# Side-chain edits in a minibinder against UPF0145 protein ENM90_02930

The target is UPF0145 protein ENM90_02930 from a Desulfurococcaceae archaeon.

Target sequence: MEVNGVIVVTTNTIPGYRIKEVKGLVVGIAARASHFGRDLAALLKNIAGGEVKVYIELLNRAKEEAIMRMVQEAKARGANAVVGFRLATTNISAGVAELYAYGTAVVVEKE

Starting binder sequence: SEEKLERIEEAFFVLQQFVVIKLFLFDNGEDSPEIEEAFDELKEMFGGNPDLVEVLEELQNAESEEEFIEVLAKFFKLAAKYIKKLQ

In silico complex, binder last:
Amino acid sequence: MEVNGVIVVTTNTIPGYRIKEVKGLVVGIAARASHFGRDLAALLKNIAGGEVKVYIELLNRAKEEAIMRMVQEAKARGANAVVGFRLATTNISAGVAELYAYGTAVVVEKE
Amino acid sequence: SEEKLERIEEAFFVLQQFVVIKLFLFDNGEDSPEIEEAFDELKEMFGGNPDLVEVLEELQNAESEEEFIEVLAKFFKLAAKYIKKLQ
Repeated sequence: MEVNGVIVVTTNTIPGYRIKEVKGLVVGIAARASHFGRDLAALLKNIAGGEVKVYIELLNRAKEEAIMRMVQEAKARGANAVVGFRLATTNISAGVAELYAYGTAVVVEKE
Repeated sequence: SEEKLERIEEAFFVLQQFVVIKLFLFDNGEDSPEIEEAFDELKEMFGGNPDLVEVLEELQNAESEEEFIEVLAKFFKLAAKYIKKLQ
């Protein structure tokens, strides 16, 4: 995957490239308010009744925002790639969820 | 009970992680060991309902985003009934 000229991979290496420099951990966060604590069954029923595409679109937007923020941090450190890329979600408090994109920012060059 | 609702909310956050990773993998074609861990955790969390576990397996085995979305709608419908029964 390539995002704004930054190579993003889940692996620790990129075939055909060598890691010239490690720039450290980069993290992008997309916060998302949740209302799951009240009437969760009604919410799930509405999603199943026709709103699943809206739910998927919201998750994809959050994913893209988190990845973009991670890439922006990588670029700010002078990196051209992120290796060990992962997506995760977490619950900061009741009803608030965050989506994290993270990995190791590196400078790579073709072998 | 409040304790059961807290466990369901935790399961829903794990479900969101599972969904986000699956959507990413459909676009990029790579496998991820984290998806298997999230899937196993979901099966444990919903293990009291065999119908939900069966649909979770359908979600894991979906071969396209379109199939995944259809099965996810089925999952949410069943999950809503299950959660309402617990309340």

All structures and binding effects described here are computed predictions, not measurements.

## 1. Mutant I21N

I21N leaves predicted binding essentially unchanged. Ile21, in the binder's first helix, only grazes target Leu87, as does the polar asparagine replacing it. The binder shifts: its Phe12 trades target Phe36 and Leu44 for Leu43, its Phe13 reaches target Ser93 and Ala94, and its Phe24 leaves target Met1. These gains and losses may cancel, and the edit is not kept.

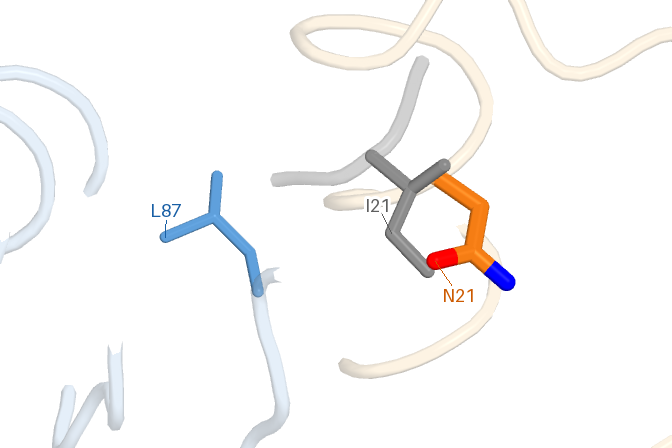
I21N beside target Leu87, with the old side chain gray, the new one orange and target residues blue. Here and below, any dashes link polar atoms that lie close in one sampled model; only those that persist from model to model count as bonds in the text.

## 2. Mutant Q17K

With Q17K, the prediction stays level with the parent sequence. Gln17 in helix 1 rests against target Thr89, which the positively charged lysine scarcely reaches. New packing elsewhere, of binder Phe12 on target Leu40 and binder Leu72 on target Val52, may compensate. Gln17 stays.

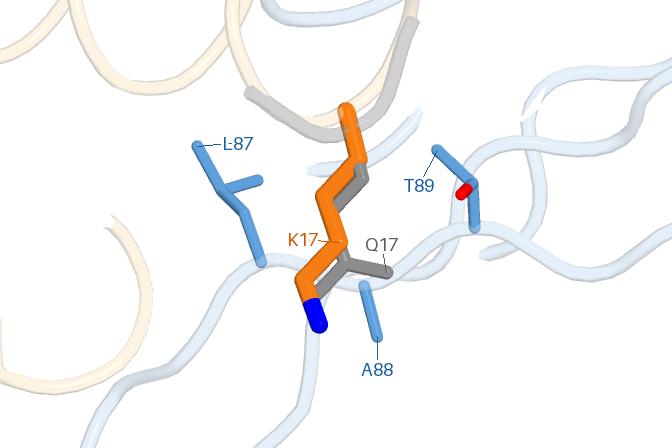
Q17K with target Leu87, Ala88 and Thr89.

## 3. Mutant F24Y

F24Y comes out ahead in the prediction. Phe24 in helix 1 lies against target Met1, Lys63, Phe85 and Leu87; tyrosine keeps these partners except Lys63 and adds target Thr10. Binder Asn28 also reaches target Met1, and binder Phe12 meets target Leu40. Tyrosine plausibly suits this patch because its ring preserves the hydrophobic packing while its hydroxyl tolerates a polar border. This mutant becomes the parent sequence.

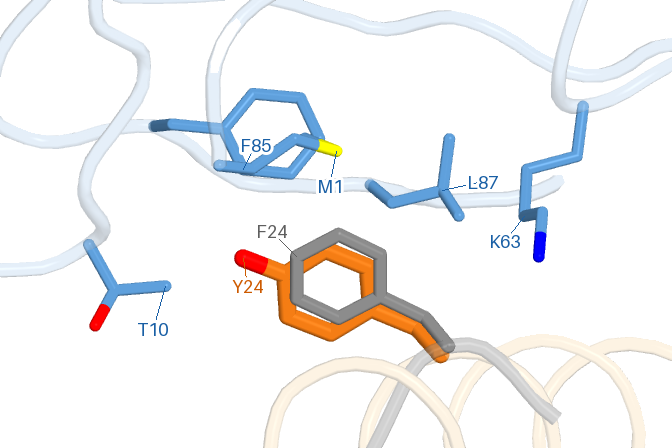
F24Y among target Met1, Thr10, Lys63, Phe85 and Leu87.

## 4. Mutant E9G+S32L

E9G+S32L is a far poorer predicted binder and is discarded. Glu9 in helix 1 only brushes target Arg38 and Leu40, while binder Ser32, in a loop, has no consistent target partner. The mutant cannot be placed reliably on the target, which such marginal contacts do not explain. Glycine might weaken the helix, or leucine disturb the loop.

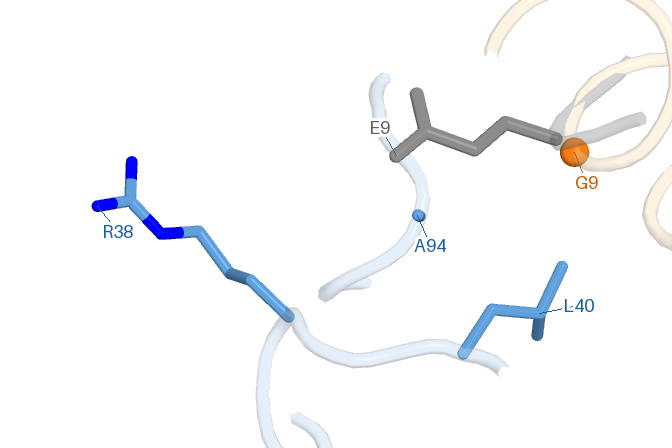
E9G, overlaid on the parent pose, near target Arg38, Leu40 and Ala94.

## 5. Mutant F13V+D27E+A79L

The prediction for F13V+D27E+A79L is about even with the parent sequence. In helix 1, Phe13 covers target Thr89, Thr90 and Asn91; the smaller valine still meets the latter two, and its backbone hydrogen-bonds to target Thr89. Binder Glu27 preserves the salt bridge from Asp27 to target Lys63. In helix 4, Leu79 packs against target Leu44, which alanine hardly reached. The substitutions appear tolerated together, but none is carried forward.

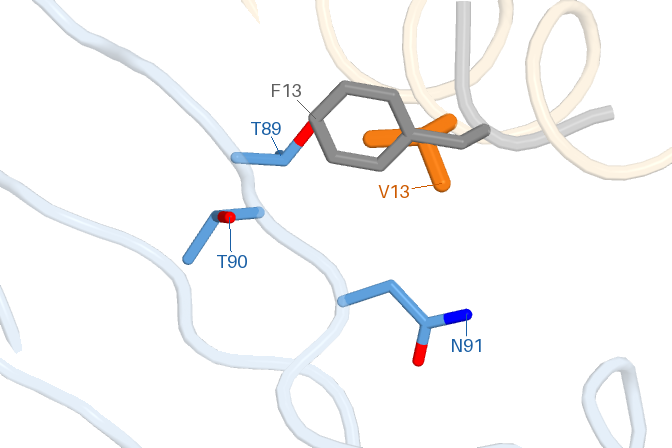
F13V beside target Thr89, Thr90 and Asn91.

## 6. Mutant F76Q+Q87A

F76Q+Q87A falls far behind in the prediction. Phe76 in helix 4 sits against target Leu44, Ile47, Ala48 and Tyr55, whereas the binder's terminal Gln87 merely skims target Asp39 and Ala41. No dependable binding mode emerges. Putting a polar amide in place of a ring on this hydrophobic surface is the likelier cause, although neither edit is tested alone. Both are dropped.

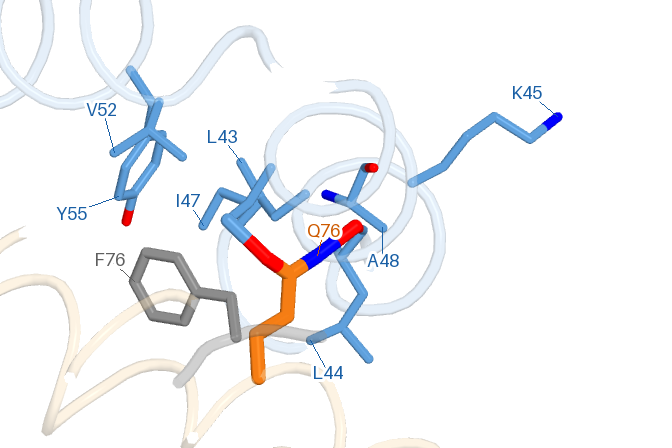
F76Q facing target Leu44, Ile47, Ala48, Tyr55 and their neighbours.

## 7. Mutant L25P+F39A+A80I

L25P+F39A+A80I is a poorer predicted binder, so the parent sequence stands. Binder Leu25 and Phe39, in helices 1 and 2, make no lasting target contact, while Ala80 in helix 4 fits against target Leu44 and Lys45. The mutant's placement is uncertain, and each edit could contribute: proline disrupts helices, losing a phenylalanine may loosen the fold, and isoleucine may crowd the interface.

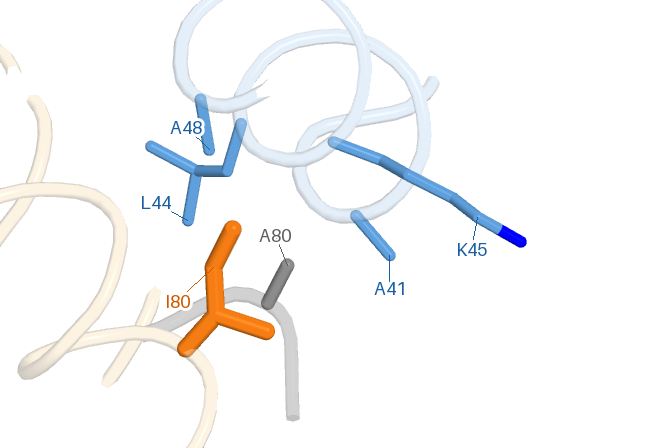
A80I against target Ala41, Leu44, Lys45 and Ala48.

## 8. Mutant Q16L+Q17G+V20L

Q16L+Q17G+V20L, confined to helix 1, comes out well behind in the prediction and is set aside. In the parent sequence, Gln16 lightly touches target Tyr55, Leu59, Thr89 and Ala97, and Gln17 hydrogen-bonds to target Thr89. Binder Val20 nestles among target Leu59, Leu87 and Leu99. The mutant has no trustworthy pose. Lost polar groups, a helix loosened by glycine or an oversized leucine at position 20 could each be responsible.

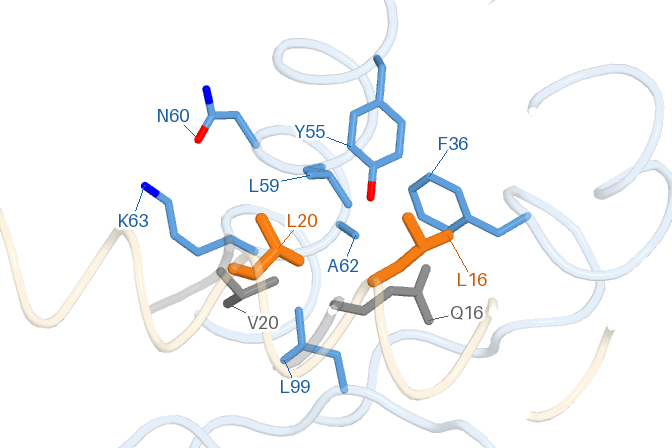
V20L and Q16L near target Tyr55, Leu59, Lys63 and Leu99.

## 9. Mutant Q16E

Q16E makes no appreciable difference to predicted binding. Where Gln16 makes only glancing contacts, glutamate forms a salt bridge with target Arg32 and both hydrogen-bonds to and lies against target Tyr55. The chemistry is complementary, but the cost of stripping water from a charged group may offset it. The edit is not adopted here.

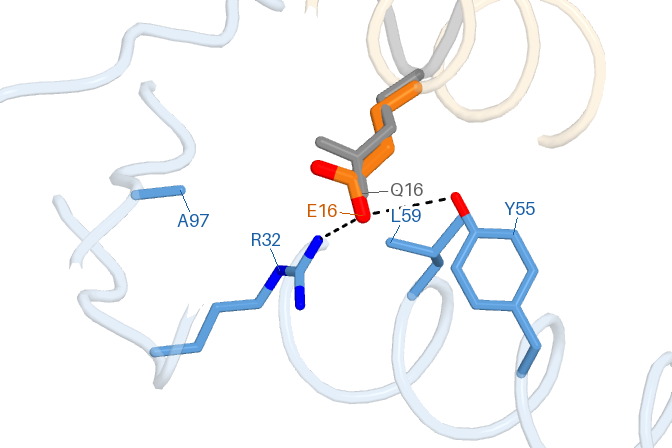
Q16E with target Arg32, Tyr55, Leu59 and Ala97.

## 10. Mutant A79L

On its own, A79L neither gains nor loses ground in the prediction. The longer side chain turns a faint contact between helix 4 and target Leu44 into real packing, and binder Gln16 gains a hydrogen bond to target Tyr55. Position 79 apparently has room for leucine without needing it, and alanine remains.

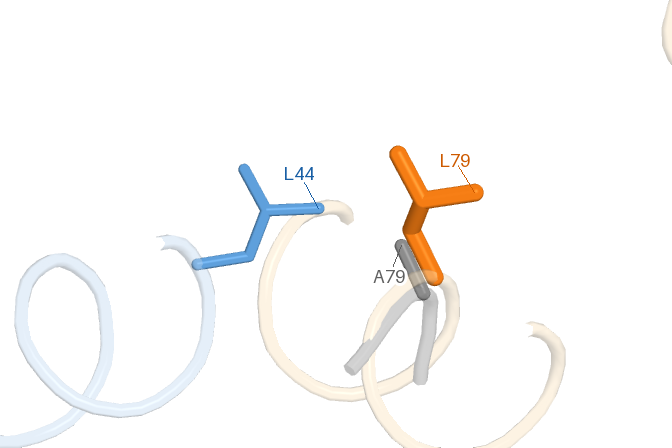
A79L beside target Leu44.

## 11. Mutant F12Y+Q17S

F12Y+Q17S comes out behind in the prediction and is not retained. Phe12 in helix 1 packs against target Leu40, Leu43 and Leu44, and binder Gln17 hydrogen-bonds to target Thr89. The mutant's position on the target is unresolved. A hydroxyl may be unwelcome among those leucines, or serine too short to reach the target strand; the pair cannot distinguish these explanations.

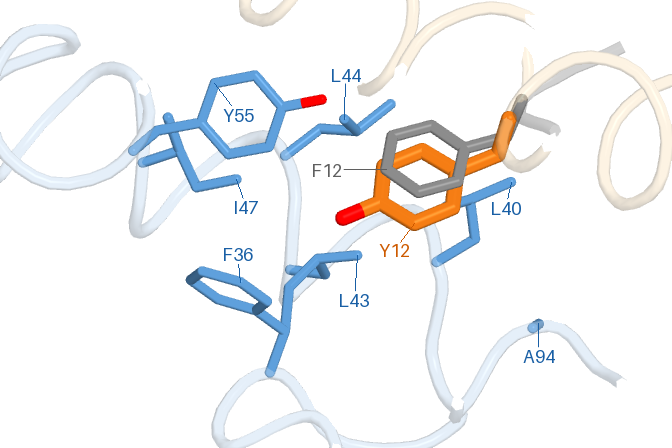
F12Y, overlaid on the parent pose, near target Phe36, Leu40, Leu43 and Leu44.

## 12. Mutant E34D

As a predicted binder, E34D is comparable to the parent sequence. Glu34 in helix 2 both leans on target Arg86 and forms a salt bridge with it; the shorter aspartate keeps only the bridge. Binder Phe13 meanwhile gains a backbone hydrogen bond to target Thr89 and contact with target Ala97. Either acid seems adequate, and Glu34 is kept.

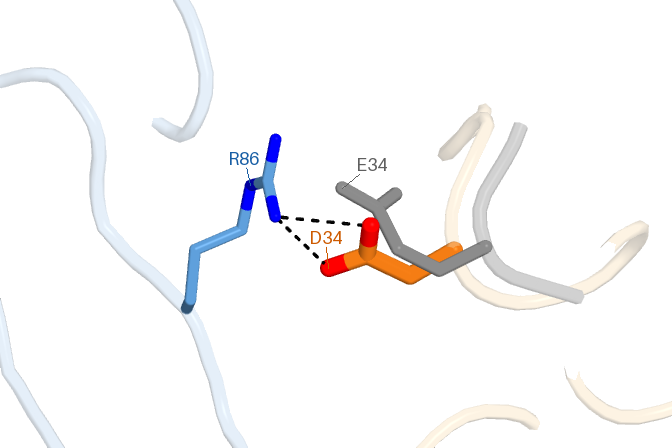
E34D next to target Arg86.

## 13. Mutant I69A

Predicted binding holds steady with I69A. Ile69 in helix 4 rests on target Ile56, whereas alanine only just reaches target Val52 and Ile56. This hydrophobic contact therefore seems to contribute little, but removing it brings no advantage, and the parent sequence is unchanged.

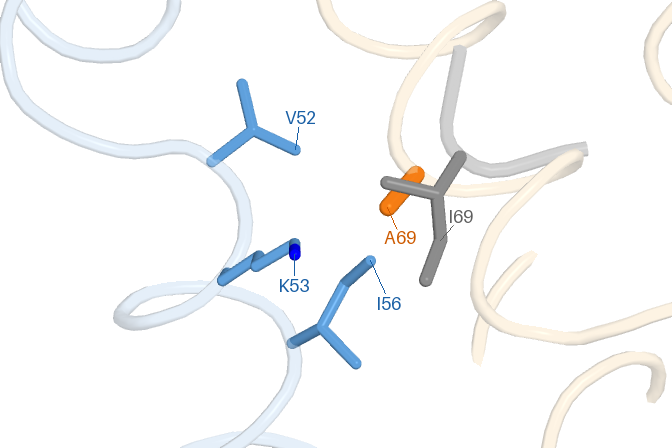
I69A opposite target Val52, Lys53 and Ile56.

## 14. Mutant F13V+Q16E+Q17E

F13V+Q16E+Q17E is a better predicted binder and becomes the parent sequence. Binder Val13 gives up the phenylalanine's contact with target Asn91, packs against target Phe36 and Thr90, and hydrogen-bonds through its backbone to target Thr89. Binder Glu16 again engages target Arg32 and Tyr55. Binder Glu17, replacing a glutamine that already bonded to target Thr89, lies along target Ala88 and Thr89 and bonds to the latter's backbone.

A smaller residue at position 13 may help helix 1 settle against the target strand. Since F13V and Q16E have each appeared in neutral mutants and Q17E is untested alone, the gain can be assigned only to the combination.

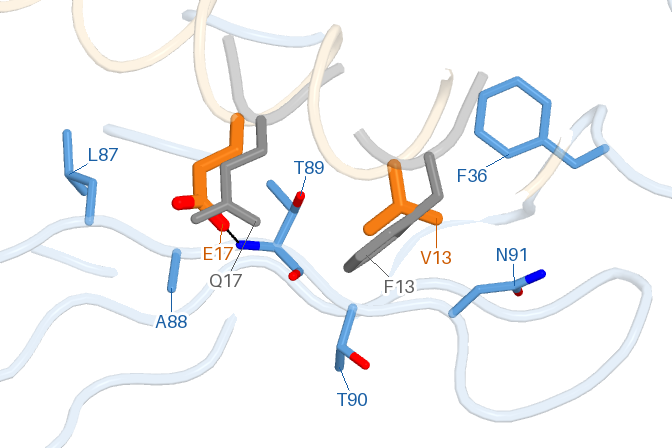
F13V and Q17E beside target Phe36, Ala88, Thr89 and Thr90.

## 15. Mutant E16F

E16F drops far behind in the prediction. Phenylalanine can reproduce neither the salt bridge from Glu16 to target Arg32 nor its hydrogen bond to target Tyr55, and no convincing complex results. Because uncharged glutamine is also tolerated here, the ring's bulk or lack of polarity probably matters more than the lost charge. Glu16 stays.

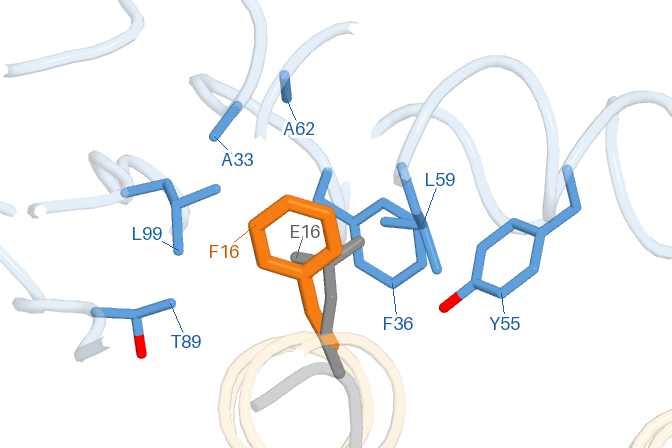
E16F amid target Phe36, Tyr55, Leu59, Thr89 and Leu99.

## 16. Mutant V19N

V19N yields a much poorer predicted binder and is rejected. Val19 in helix 1 packs against target Leu59, and with asparagine the binder has no well-defined placement. A polar amide is probably costly to bury against leucine, and it may also destabilize the helix.

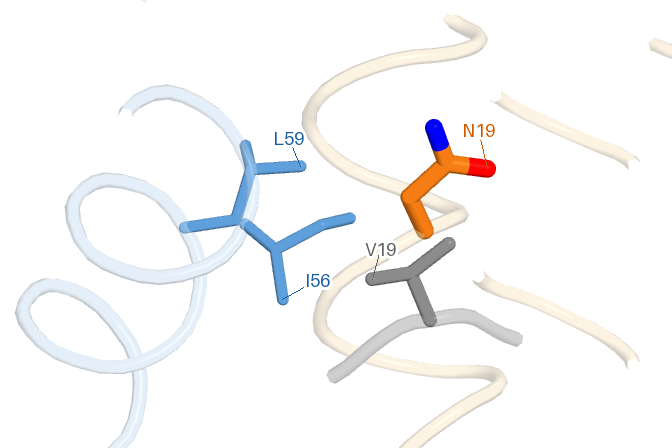
V19N facing target Ile56 and Leu59.

## 17. Mutant E16D+D27W

In the prediction, E16D+D27W comes out behind the parent sequence. Binder Asp16 retains the bonds to target Arg32 and Tyr55, while binder Trp27 exchanges the salt bridge with target Lys63 for packing on target Lys63 and Leu87. The binder shifts: its Glu9 and Phe12 meet target Ala41, but its Val13 and Glu17 lose their hydrogen bonds to target Thr89, with Glu17 bonding to the backbone of target Gly95 instead. Either the shorter acid or the bulky ring could pull helix 1 out of register. Neither is kept.

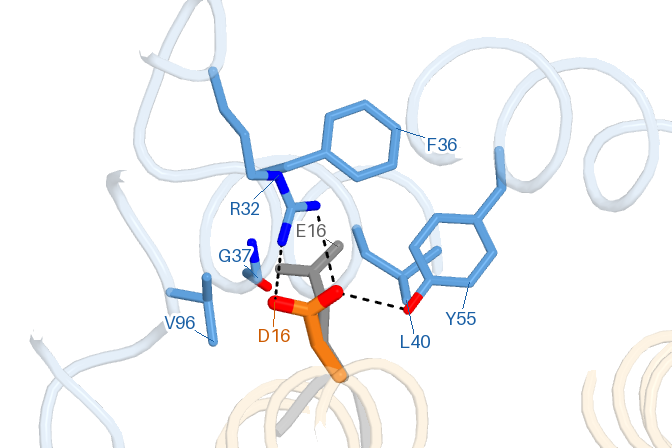
E16D near target Arg32, Gly37 and Tyr55, with the parent binder overlaid on the new pose.

## 18. Mutant I21N+K84E

I21N+K84E comes out far ahead in the prediction, and both edits are kept. Where Ile21 only grazes target Leu87, Asn21 now hydrogen-bonds to that residue's backbone. In helix 4, Lys84 barely reaches target Ala41, whereas Glu84 packs against target Lys45 and forms a salt bridge with it. Binder Pro33 gains contact with target Arg86, though binder Glu34 loses its salt bridge there and binder Phe76 leaves target Ala48.

The charge reversal plausibly turns repulsion into attraction. I21N alone was neutral, but in a different parent sequence and without this hydrogen bond, so the two contributions cannot be separated.

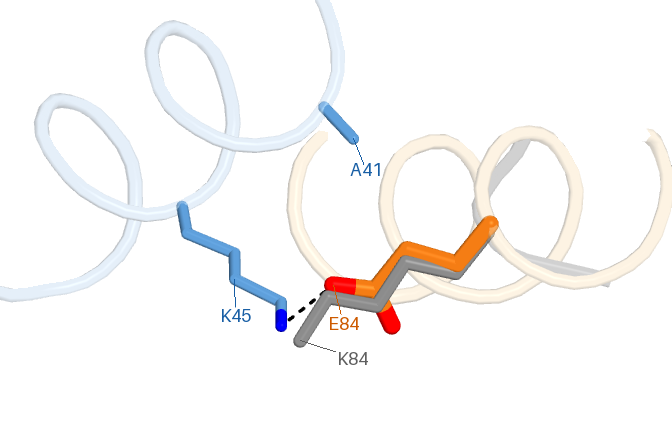
K84E with target Ala41 and Lys45.

## The final design and the target's preferences

The best design overall carries F13V+Q16E+Q17E+I21N+F24Y+K84E. It is a far better predicted binder than the starting design, with a confidently modelled interface.

Final binder sequence: SEEKLERIEEAFVVLEEFVVNKLYLFDNGEDSPEIEEAFDELKEMFGGNPDLVEVLEELQNAESEEEFIEVLAKFFKLAAKYIEKLQ

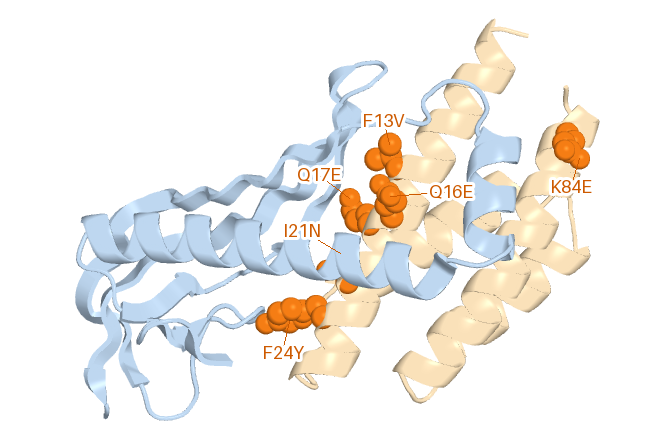
The final complex, with the target pale blue, the binder pale orange and side chains that differ from the start as orange spheres.

The predictions favor a hydrophobic core supplied by binder helices 1 and 4. Phe12 and Phe76 cover the target's helical surface around Leu44, binder Val19 and Val20 meet target Leu59 and Leu87 respectively, and binder Ala80 offers a small side chain beside target Leu44. Binder position 24 does better with tyrosine than phenylalanine. Only positions 19 and 24 among these have support from single edits.

Around this core, the predictions favor matched polar groups, which bring gains in combination: binder Glu16 facing target Arg32 and Tyr55, binder Glu84 facing target Lys45, and binder Val13, Glu17 and Asn21 hydrogen-bonding along the target strand from Leu87 to Thr89. An acid at binder position 27 pairs with target Lys63, while positions 34, 69 and 79 accept the substitutions tried.

The predictions most clearly disfavor phenylalanine at binder position 16 and asparagine at 19. Combined edits also caution against added polarity at 12 or 76, extra bulk at 20, 27 or 80, and glycine or proline within helix 1.